The target is an invasion associated locus B family protein from an unclassified Devosia, and the sequence used here may be just one domain of it.

Target sequence: MGLRSFLYIVAVAMSFAAAPASAQEPVLGGEADTAPAPTAQWSGRCVSDARASGAECTMIVRAFVGSNRQVVGTASLSFPPDGAAPSLQVSVPLGIYLGAGIGFNIDGAAAQQLELQTCDRSGCYGSGAVSPETLAAMQNGQKLNIVFQSMSKQSVTLEMSLVGFTAVYQKLK

The starting binder is a minibinder of 76 residues: MNIIYEASSGTYYFIFQDEDGNSYRVYEGTRSKDENGNERYELEFFPDTEPVAEIPQKNPKQSISEILELVRKELE

In silico complex, binder last:
Amino acid sequence: MGLRSFLYIVAVAMSFAAAPASAQEPVLGGEADTAPAPTAQWSGRCVSDARASGAECTMIVRAFVGSNRQVVGTASLSFPPDGAAPSLQVSVPLGIYLGAGIGFNIDGAAAQQLELQTCDRSGCYGSGAVSPETLAAMQNGQKLNIVFQSMSKQSVTLEMSLVGFTAVYQKLK
Amino acid sequence: MNIIYEASSGTYYFIFQDEDGNSYRVYEGTRSKDENGNERYELEFFPDTEPVAEIPQKNPKQSISEILELVRKELE
Repeated sequence: MGLRSFLYIVAVAMSFAAAPASAQEPVLGGEADTAPAPTAQWSGRCVSDARASGAECTMIVRAFVGSNRQVVGTASLSFPPDGAAPSLQVSVPLGIYLGAGIGFNIDGAAAQQLELQTCDRSGCYGSGAVSPETLAAMQNGQKLNIVFQSMSKQSVTLEMSLVGFTAVYQKLK
Repeated sequence: MNIIYEASSGTYYFIFQDEDGNSYRVYEGTRSKDENGNERYELEFFPDTEPVAEIPQKNPKQSISEILELVRKELE
């Protein structure tokens, strides 16, 4: 008679009433519409409205980490329409030592300091005007190094390639 | 300098003058709308982006009207 006479098989009554519905619509948001292939390459963008005869142009490069989905930093170069000196803006991750600010160099040359402006959820930002000499160094250089300190005051270098910088810059000038 | 030109086809172009003034480079742009519905004209460059036309500059002091006519002749 044993245990087999009684089909108390809970497995039959409640087995696999899997919660199938909830698994139906999990994938929404940014995964389906992926960013372009993850290359650290300079690109340029110009924008104008219908009433303007000129456009505002910028160049940008991004650095990625890990599985290539997370931007860790950016450098952008803006060209004012009034002929003022170009402006470099840089973003770095949160959690930096603000007292050291943010600087940069080209290929390990003498570092230049940027004005530390603000931080938000996406990072910390520094900016400064770019001299003709620095612009030439970017055109002839291999690496744009963004330099800052961690919270523990350790030196950090975020390296960005200058490959493609001149090609994009020449289209904007 | 850069100038926006709308061709008779409705295509928008961005015209750039070389720093040396030797030529005009013409790129095809796109039209979009901002969050308020206003028209915006955008151009994106990559290192391998080529102009759709390069027009030799024959007169270093050409007016905007003259530049647009040269571009019109080349594109249309």

The site on the target comprises a strand from Ser43 to Ser48, the loop after it, Cys57 on another strand, and the helical end of the chain around Val168, Lys171 and Leu172. The binder's fifth strand pairs with the target's strand through backbone hydrogen bonds. All structures and outcomes here come from computer prediction, with no laboratory measurement behind them.

Each trial modifies the current lead, initially the starting binder. Replaced residues always belong to the binder, and the residues they touch belong to the target.

What happens when Ile4, which rests on the target's Ser48, goes to Leu, and Glu19, which lies against Lys173, goes to Lys?

Result: Predicted binding is about the same, and the lead is unchanged. Leu4 touches the target's Arg51 instead, while Lys19 has no steady partner. A lysine would be expected to avoid Lys173, but that contact appears dispensable.

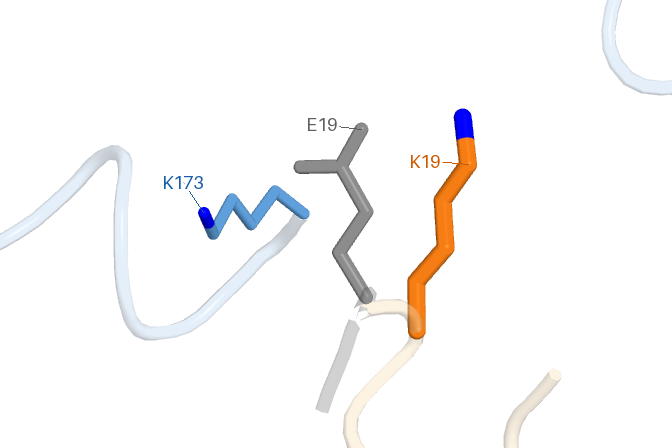
Glu19 to Lys beside the target's Lys173, with the old side chain gray, the new one orange and target residues blue. Throughout, dashed lines are the polar contacts of just the one model drawn; some don't hold up in repeat predictions, and the text doesn't count them.

The binder's Asn2 touches Gly54 and Ala55 and hydrogen bonds to the Ala55 backbone, Phe16 sits on Cys46, and Phe46 on Ser43. How does the design take Asn2 to Pro, Phe16 to Leu and Phe46 to Tyr?

Result: The modelled interface holds level, so the lead stays. Pro2 gives up the hydrogen bond and nestles against Ala55 and Cys57, Leu16 touches Lys171, and Tyr46 stays on Ser43. New packing may make up for what is lost.

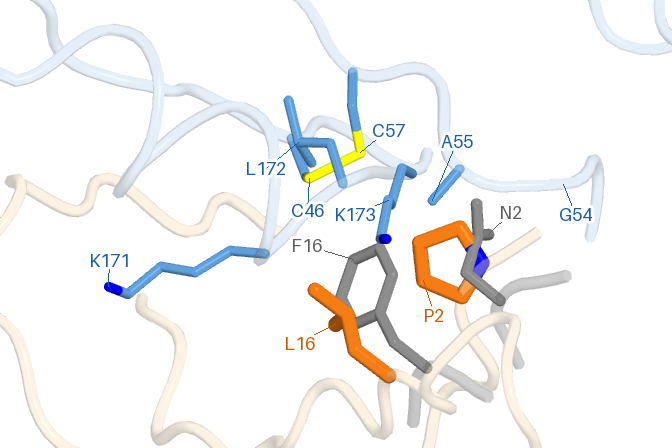
Asn2 to Pro and Phe16 to Leu, with target residues including Cys46, Ala55, Cys57 and Lys171.

What about Asn2 to Ser, Asp18 to Asn and Arg25 to Phe? Asn2 bonds to Ala55, Asp18 has no steady partner, and Arg25 only grazes Gln170 and Lys171.

Result: The set is computed to be neutral and is not kept. Ser2 preserves the hydrogen bond, Asn18 bonds to the Gln170 backbone, and Phe25 makes no lasting contact. The binder's Asp20 gains a salt bridge to Lys173 while its Pro47 loses a bond to Lys171, so gains and losses may cancel.

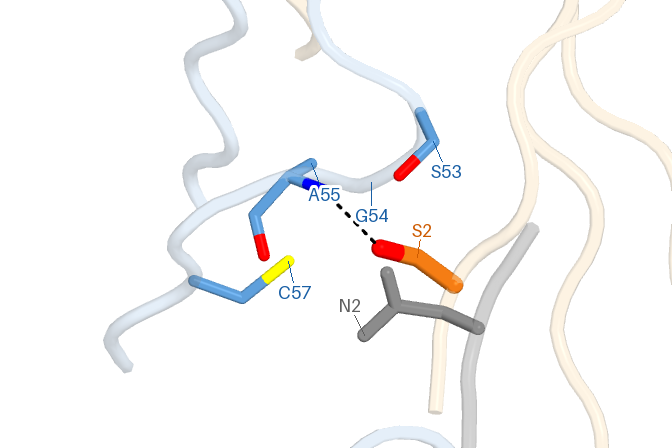
Asn2 to Ser beside the target's Ser53, Gly54, Ala55 and Cys57.

The binder's Arg40 lies on Val47, close to the like charge of the target's Arg45, and Thr49 brushes Lys171. What follows from Arg40 to Tyr with Thr49 to Val?

Result: Predicted binding is weaker, and the pair is dropped. Tyr40 still covers Val47, Val49 leans on Lys171, and the binder's Asn2 leaves Gly54. Removing a repulsive charge ought to help, and the contacts do not explain the decline.

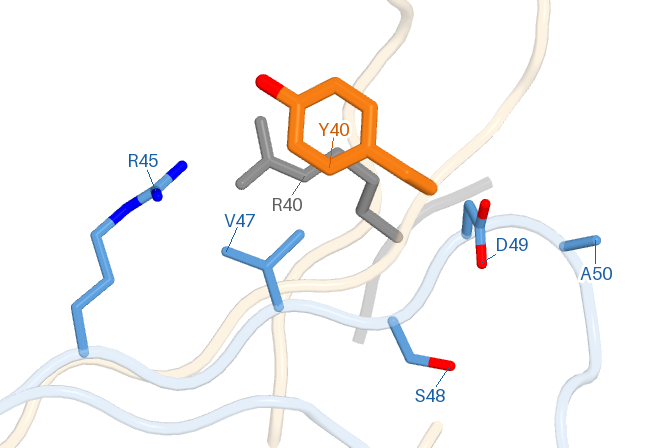
Arg40 to Tyr, with the target's Arg45, Val47 and Ser48 nearby.

How do Phe14 to Tyr, Arg25 to Glu and Pro47 to Ile fare together? Phe14 covers Cys46 and Ala55, Arg25 skims Gln170 and Lys171, and Pro47 sits on Gly164 and Val168 while its backbone bonds to Lys171.

Result: The variant is a far poorer predicted binder, with no reliable placement on the target, and is discarded. A hydroxyl on a nonpolar patch or a bulkier residue against the helix could be responsible, but no single replacement can be blamed.

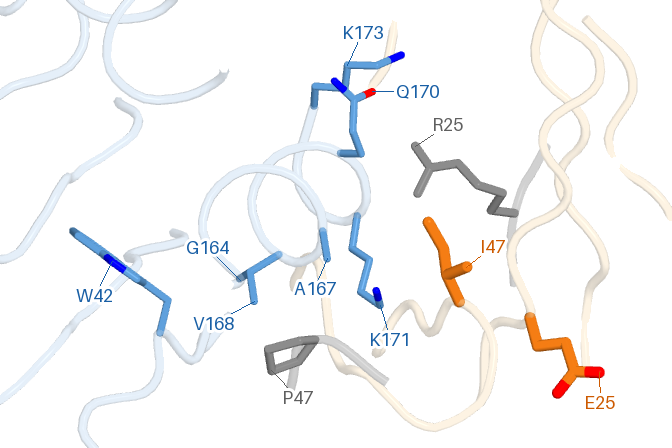
Pro47 to Ile and Arg25 to Glu, laid onto the lead's pose near the target's Gly164, Val168, Gln170 and Lys171.

The binder's Ile3 grazes Ser53, Phe16 contacts Cys46, and Glu42 touches Val47 and forms a salt bridge with Arg45. What comes of Ile3 to Phe, Phe16 to Met and Glu42 to Leu?

Result: Predicted binding hardly moves, and the lead stands. Phe3 and Met16 touch the target only lightly, Leu42 lies against Arg45 and Val47, and the binder's Ile4 gains a backbone bond with Ser53. The salt bridge seems replaceable here, perhaps because arginine's long stem also offers nonpolar surface.

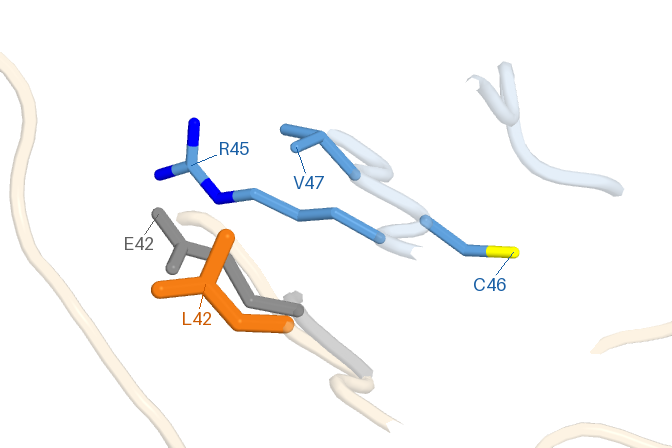
Glu42 to Leu beside the target's Arg45, Cys46 and Val47.

What is the effect of Tyr41 to Thr and Phe45 to Leu? Tyr41 pairs through its backbone with Ser48 and touches Asp49 and Ala50. Phe45 pairs with Gly44 and presses on Gly44, Val168, Lys171 and Leu172.

Result: The modelled interface improves, and this variant becomes the current lead. Both backbone pairings survive. Thr41 lets go of Asp49 and Ala50, while Leu45 keeps its packing against Lys171 and Leu172. Threonine's branched side chain suits a strand, and leucine may fit more easily between the target's strand and helix, though their contributions cannot be separated.

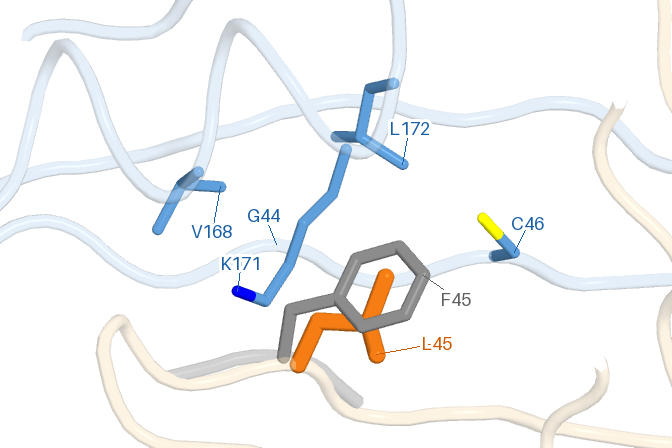
Phe45 to Leu among the target's Gly44, Cys46, Val168, Lys171 and Leu172.

Along the same binder strand, Glu39 makes a backbone bond with Ala50, Leu43 makes one with Cys46, and Glu44 just reaches Gly44. Where do Glu39 to Met, Leu43 to Ile and Glu44 to Leu take the design?

Result: The combination is computed to be unfavorable and is set aside. Met39 loses the Ala50 bond, Ile43 stays paired with Cys46 and also packs against it, and Leu44 rests on Arg45. The lost pairing or the altered shape at position 43 may account for the cost.

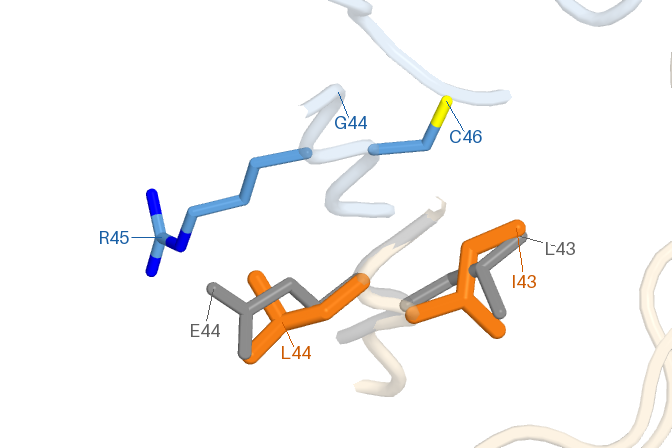
Leu43 to Ile and Glu44 to Leu opposite the target's Gly44, Arg45 and Cys46.

What if Ile4 goes to Arg, Tyr27 to Gln and Leu43 to Ala? In the current lead, Ile4 touches Ser48, Ser53 and Gly54 and pairs with the Ser53 backbone, Tyr27 brushes Lys171, and Leu43 pairs with Cys46.

Result: Predicted binding is much weaker, no dependable pose emerges, and the lead is retained. All three replacements remove hydrophobic bulk, which could undermine the interface or the binder's own fold.

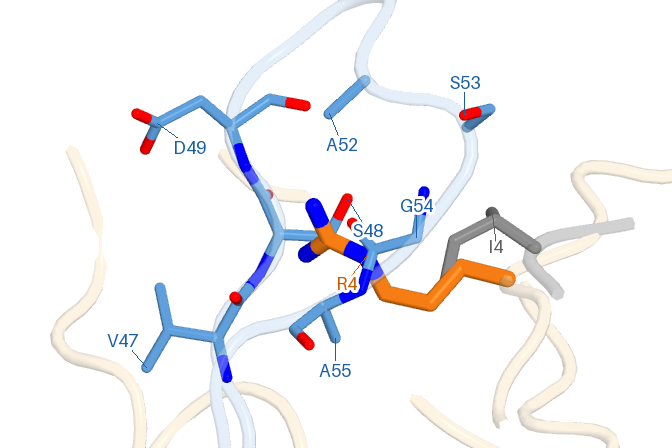
Ile4 to Arg, laid onto the lead's pose near the target's Ser48, Ser53 and Gly54.

The binder's Tyr27 lightly touches Lys171, and Thr41 pairs with the Ser48 backbone. How does the complex respond to Tyr27 to Trp and Thr41 to Pro?

Result: The pair is predicted to destabilize the complex severely, leaving its arrangement uncertain, and is rejected. Proline lacks a backbone amide hydrogen and fits poorly in a paired strand. That makes it the likelier cause, although the larger Trp27 may contribute.

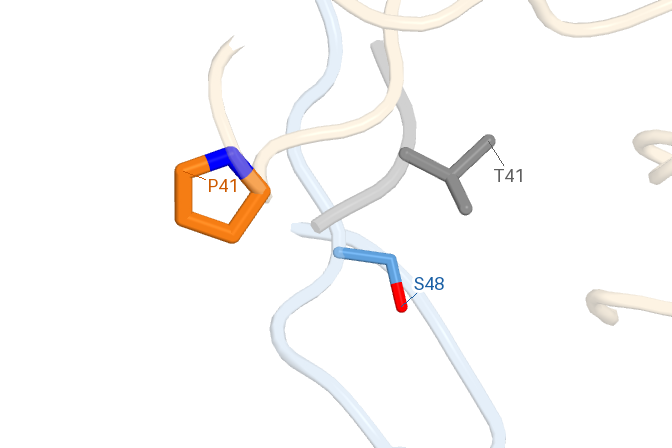
Thr41 to Pro, laid onto the lead's pose opposite the target's Ser48.

What do Arg40 to Lys, Leu43 to Lys and Leu45 to Met do? Arg40 lies on Val47 near Arg45, Leu43 pairs with Cys46, and Leu45 pairs with Gly44 while touching Lys171 and Leu172.

Result: The modelled interface deteriorates sharply, so the lead remains. The binder adopts a different pose in which none of the new residues holds a steady contact. A charge at position 43, opposite the nonpolar Cys46, is a plausible cause.

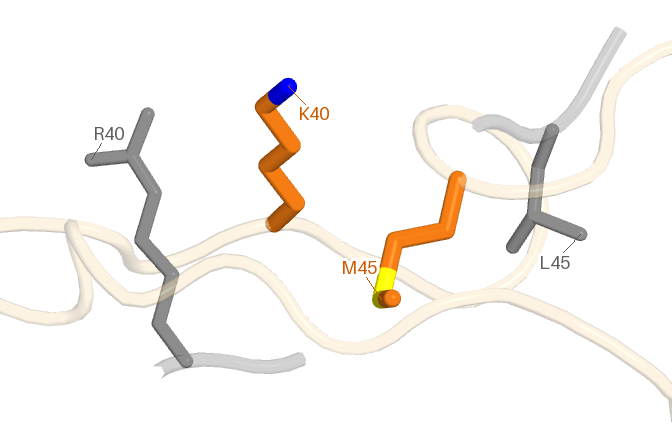
Leu45 to Met and Arg40 to Lys, with no target residue close enough to be drawn.

The binder's Phe16 now contacts Cys46, Cys57 and Leu172, while Leu43 and Leu45 pair with Cys46 and Gly44. What is the outcome of Phe16 to Met, Leu43 to Phe and Leu45 to His?

Result: This is a much poorer predicted binder, without a trustworthy pose, and it is not kept. Met16 was tolerated earlier, so suspicion falls on crowding by Phe43 or on the polar His45 beside the target's Leu172.

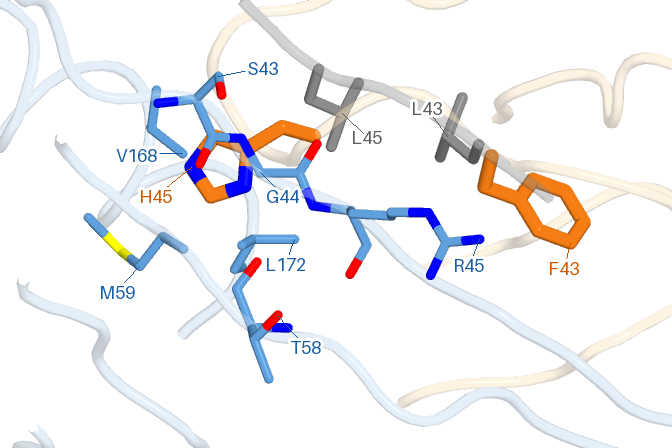
Leu45 to His and Leu43 to Phe, laid onto the lead's pose near the target's Gly44, Arg45, Val168 and Leu172.

How about Thr41 to Ala and Pro47 to Ser? Thr41 pairs with Ser48, and Pro47 touches the target's Gln41, Gly164 and Val168, with a backbone bond to Lys171.

Result: Predicted binding is essentially unchanged, as is the lead. Both backbone bonds persist, although Ser47 loses proline's packing. At these positions the main chain seems to do much of the work.

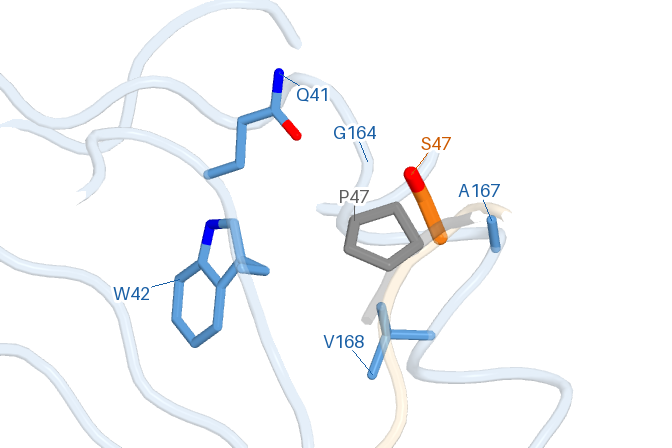
Pro47 to Ser near the target's Gln41, Gly164 and Val168.

The binder's Ile3 skims Ser53, and Glu19 forms a salt bridge with Lys173 in the current lead. What changes with Ile3 to Thr and Glu19 to Gln?

Result: The modelled interface is on a par with the lead, which stays. Thr3 bonds to the Ser53 backbone, the binder's Arg25 bonds to the Gln170 backbone, and Gln19 loses Lys173. The salt bridge is probably worth little or is offset by the new bonds.

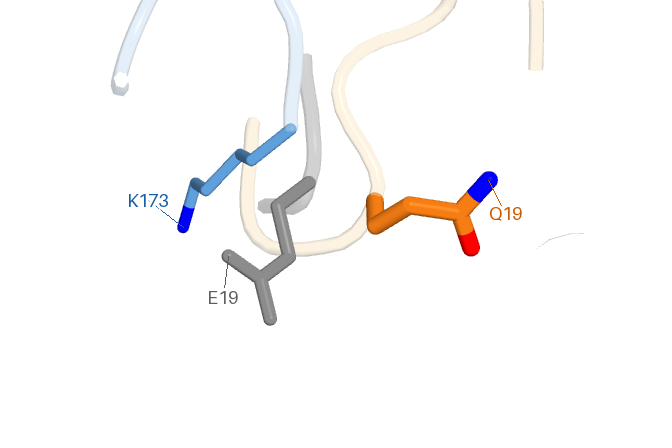
Glu19 to Gln beside the target's Lys173.

What happens if Ile3 to Thr comes instead with Arg25 to Trp and Phe46 to Trp? Ile3 grazes Ser53, Arg25 lies against Lys171 and bonds to its backbone, and Phe46 covers Ser43.

Result: The set is computed to make little difference and is not adopted. Thr3 again bonds to Ser53, Trp25 only brushes the helix, and Trp46 remains on Ser43. Position 46 appears to have room for any of the large aromatic side chains.

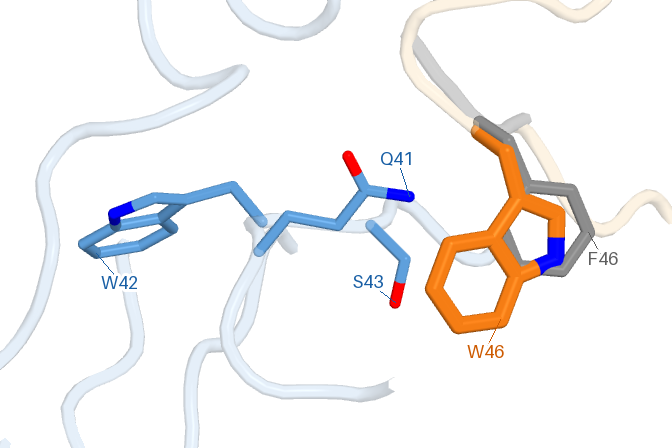
Phe46 to Trp next to the target's Gln41, Trp42 and Ser43.

The binder's Arg40 sits on Val47 near the positive Arg45, Thr41 pairs with Ser48, and Glu44 scarcely touches Gly44. How do Arg40 to Val, Thr41 to Val and Glu44 to Leu turn out?

Result: Predicted binding is stronger, and the variant takes over as the current lead. Val40 contacts Val47 and Ser48, Val41 keeps its pairing and reaches Ala50, and Leu44 lies along Arg45. The gain may come from relieving repulsion with compact, strand-favoring valines that add packing. Charge removal alone is an incomplete explanation, since Tyr40 appeared in a poorer predicted binder, as did Leu44.

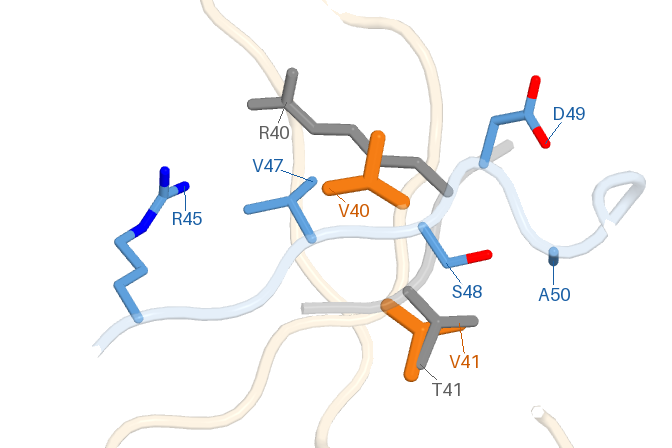
Arg40 to Val and Thr41 to Val along the target's Arg45, Val47, Ser48 and Ala50.

What results from Tyr5 to Lys and Phe46 to Thr, given that Tyr5 has no steady target contact and Phe46 lies on Ser43?

Result: The pair is predicted to destabilize the complex greatly, with no well-defined pose, and is dropped. Threonine offers less surface to cover Ser43, and Tyr5 may support the binder's own sheet.

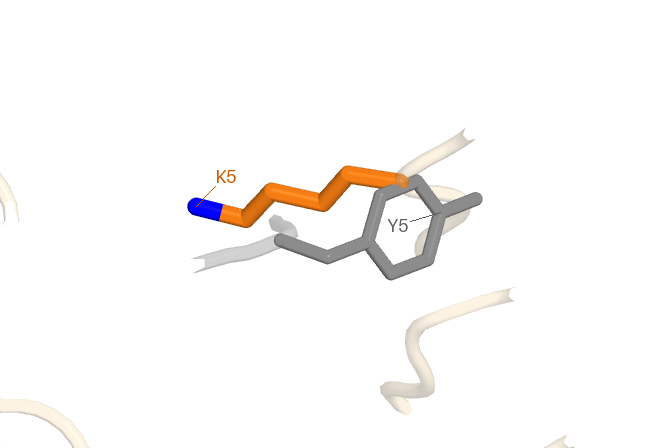
Tyr5 to Lys, laid onto the lead's pose, with no target residue near enough to be drawn.

And how does Tyr5 to Lys fare with Glu19 to Lys and Glu39 to Pro? Neither Tyr5 nor Glu19 has a steady partner here, and Glu39 grazes Asp49.

Result: The modelled interface deteriorates badly, and the lead is kept. The pose shifts so that Lys5 pairs with the Cys46 backbone, the binder's Phe46 leaves Ser43, and Lys19 and Pro39 make no steady contact. Both variants carrying Lys5 fall far behind, suggesting a structural role for Tyr5, though proline may also disturb the fifth strand.

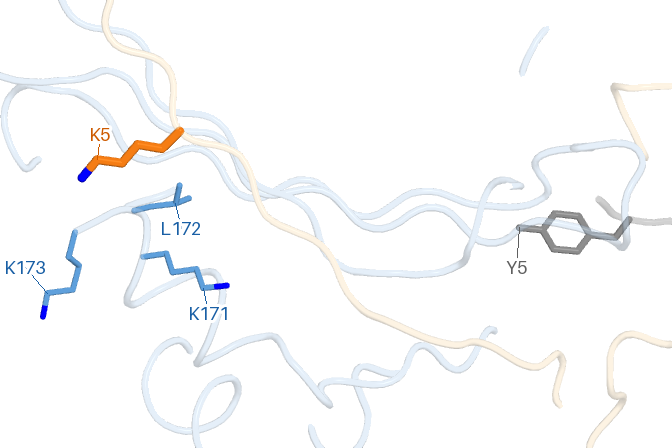
Tyr5 to Lys, with the target's Lys171, Leu172 and Lys173.

The best design overall carries Arg40 to Val, Tyr41 to Val (by way of Thr), Glu44 to Leu and Phe45 to Leu. It is a far better predicted binder than the start, and its interface is modelled with confidence.

Final sequence: MNIIYEASSGTYYFIFQDEDGNSYRVYEGTRSKDENGNEVVELLLFPDTEPVAEIPQKNPKQSISEILELVRKELE

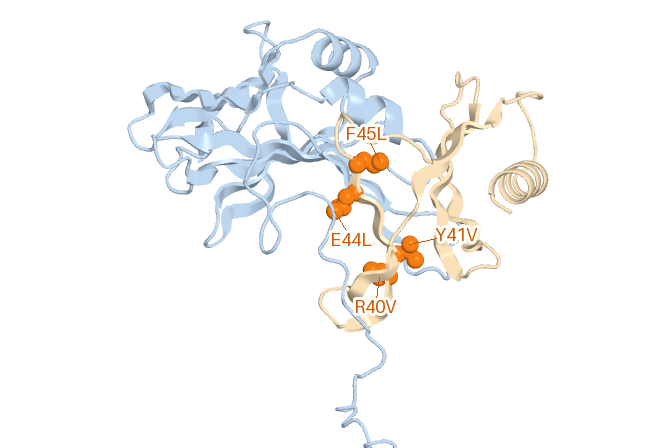
The whole final complex, with the target pale blue, the binder pale orange and side chains that differ from the start as orange spheres.

For this target, the predictions favor an intact strand pairing, with binder positions 41, 43 and 45 bonded to the target's Ser48, Cys46 and Gly44. Aliphatic side chains suit this strand: valine at 40 and 41 against Val47, Ser48 and Ala50, leucine at 43, leucine at 44 along Arg45, and leucine at 45 against Lys171 and Leu172. Position 42 accepts glutamate or leucine beside Arg45.

Around the strand, the favored binder has Ile4 on Ser48, Phe14 and Phe16 over Cys46, an aromatic residue at 46 on Ser43, and proline or serine at 47 with its backbone bonded to Lys171. Binder positions 2, 3 and 19 appear tolerant. The predictions caution against proline in the pairing strand, charge at 4, histidine at 45, and replacing Leu43, Tyr5 or Tyr27, with the reservation that each was tried only alongside other replacements.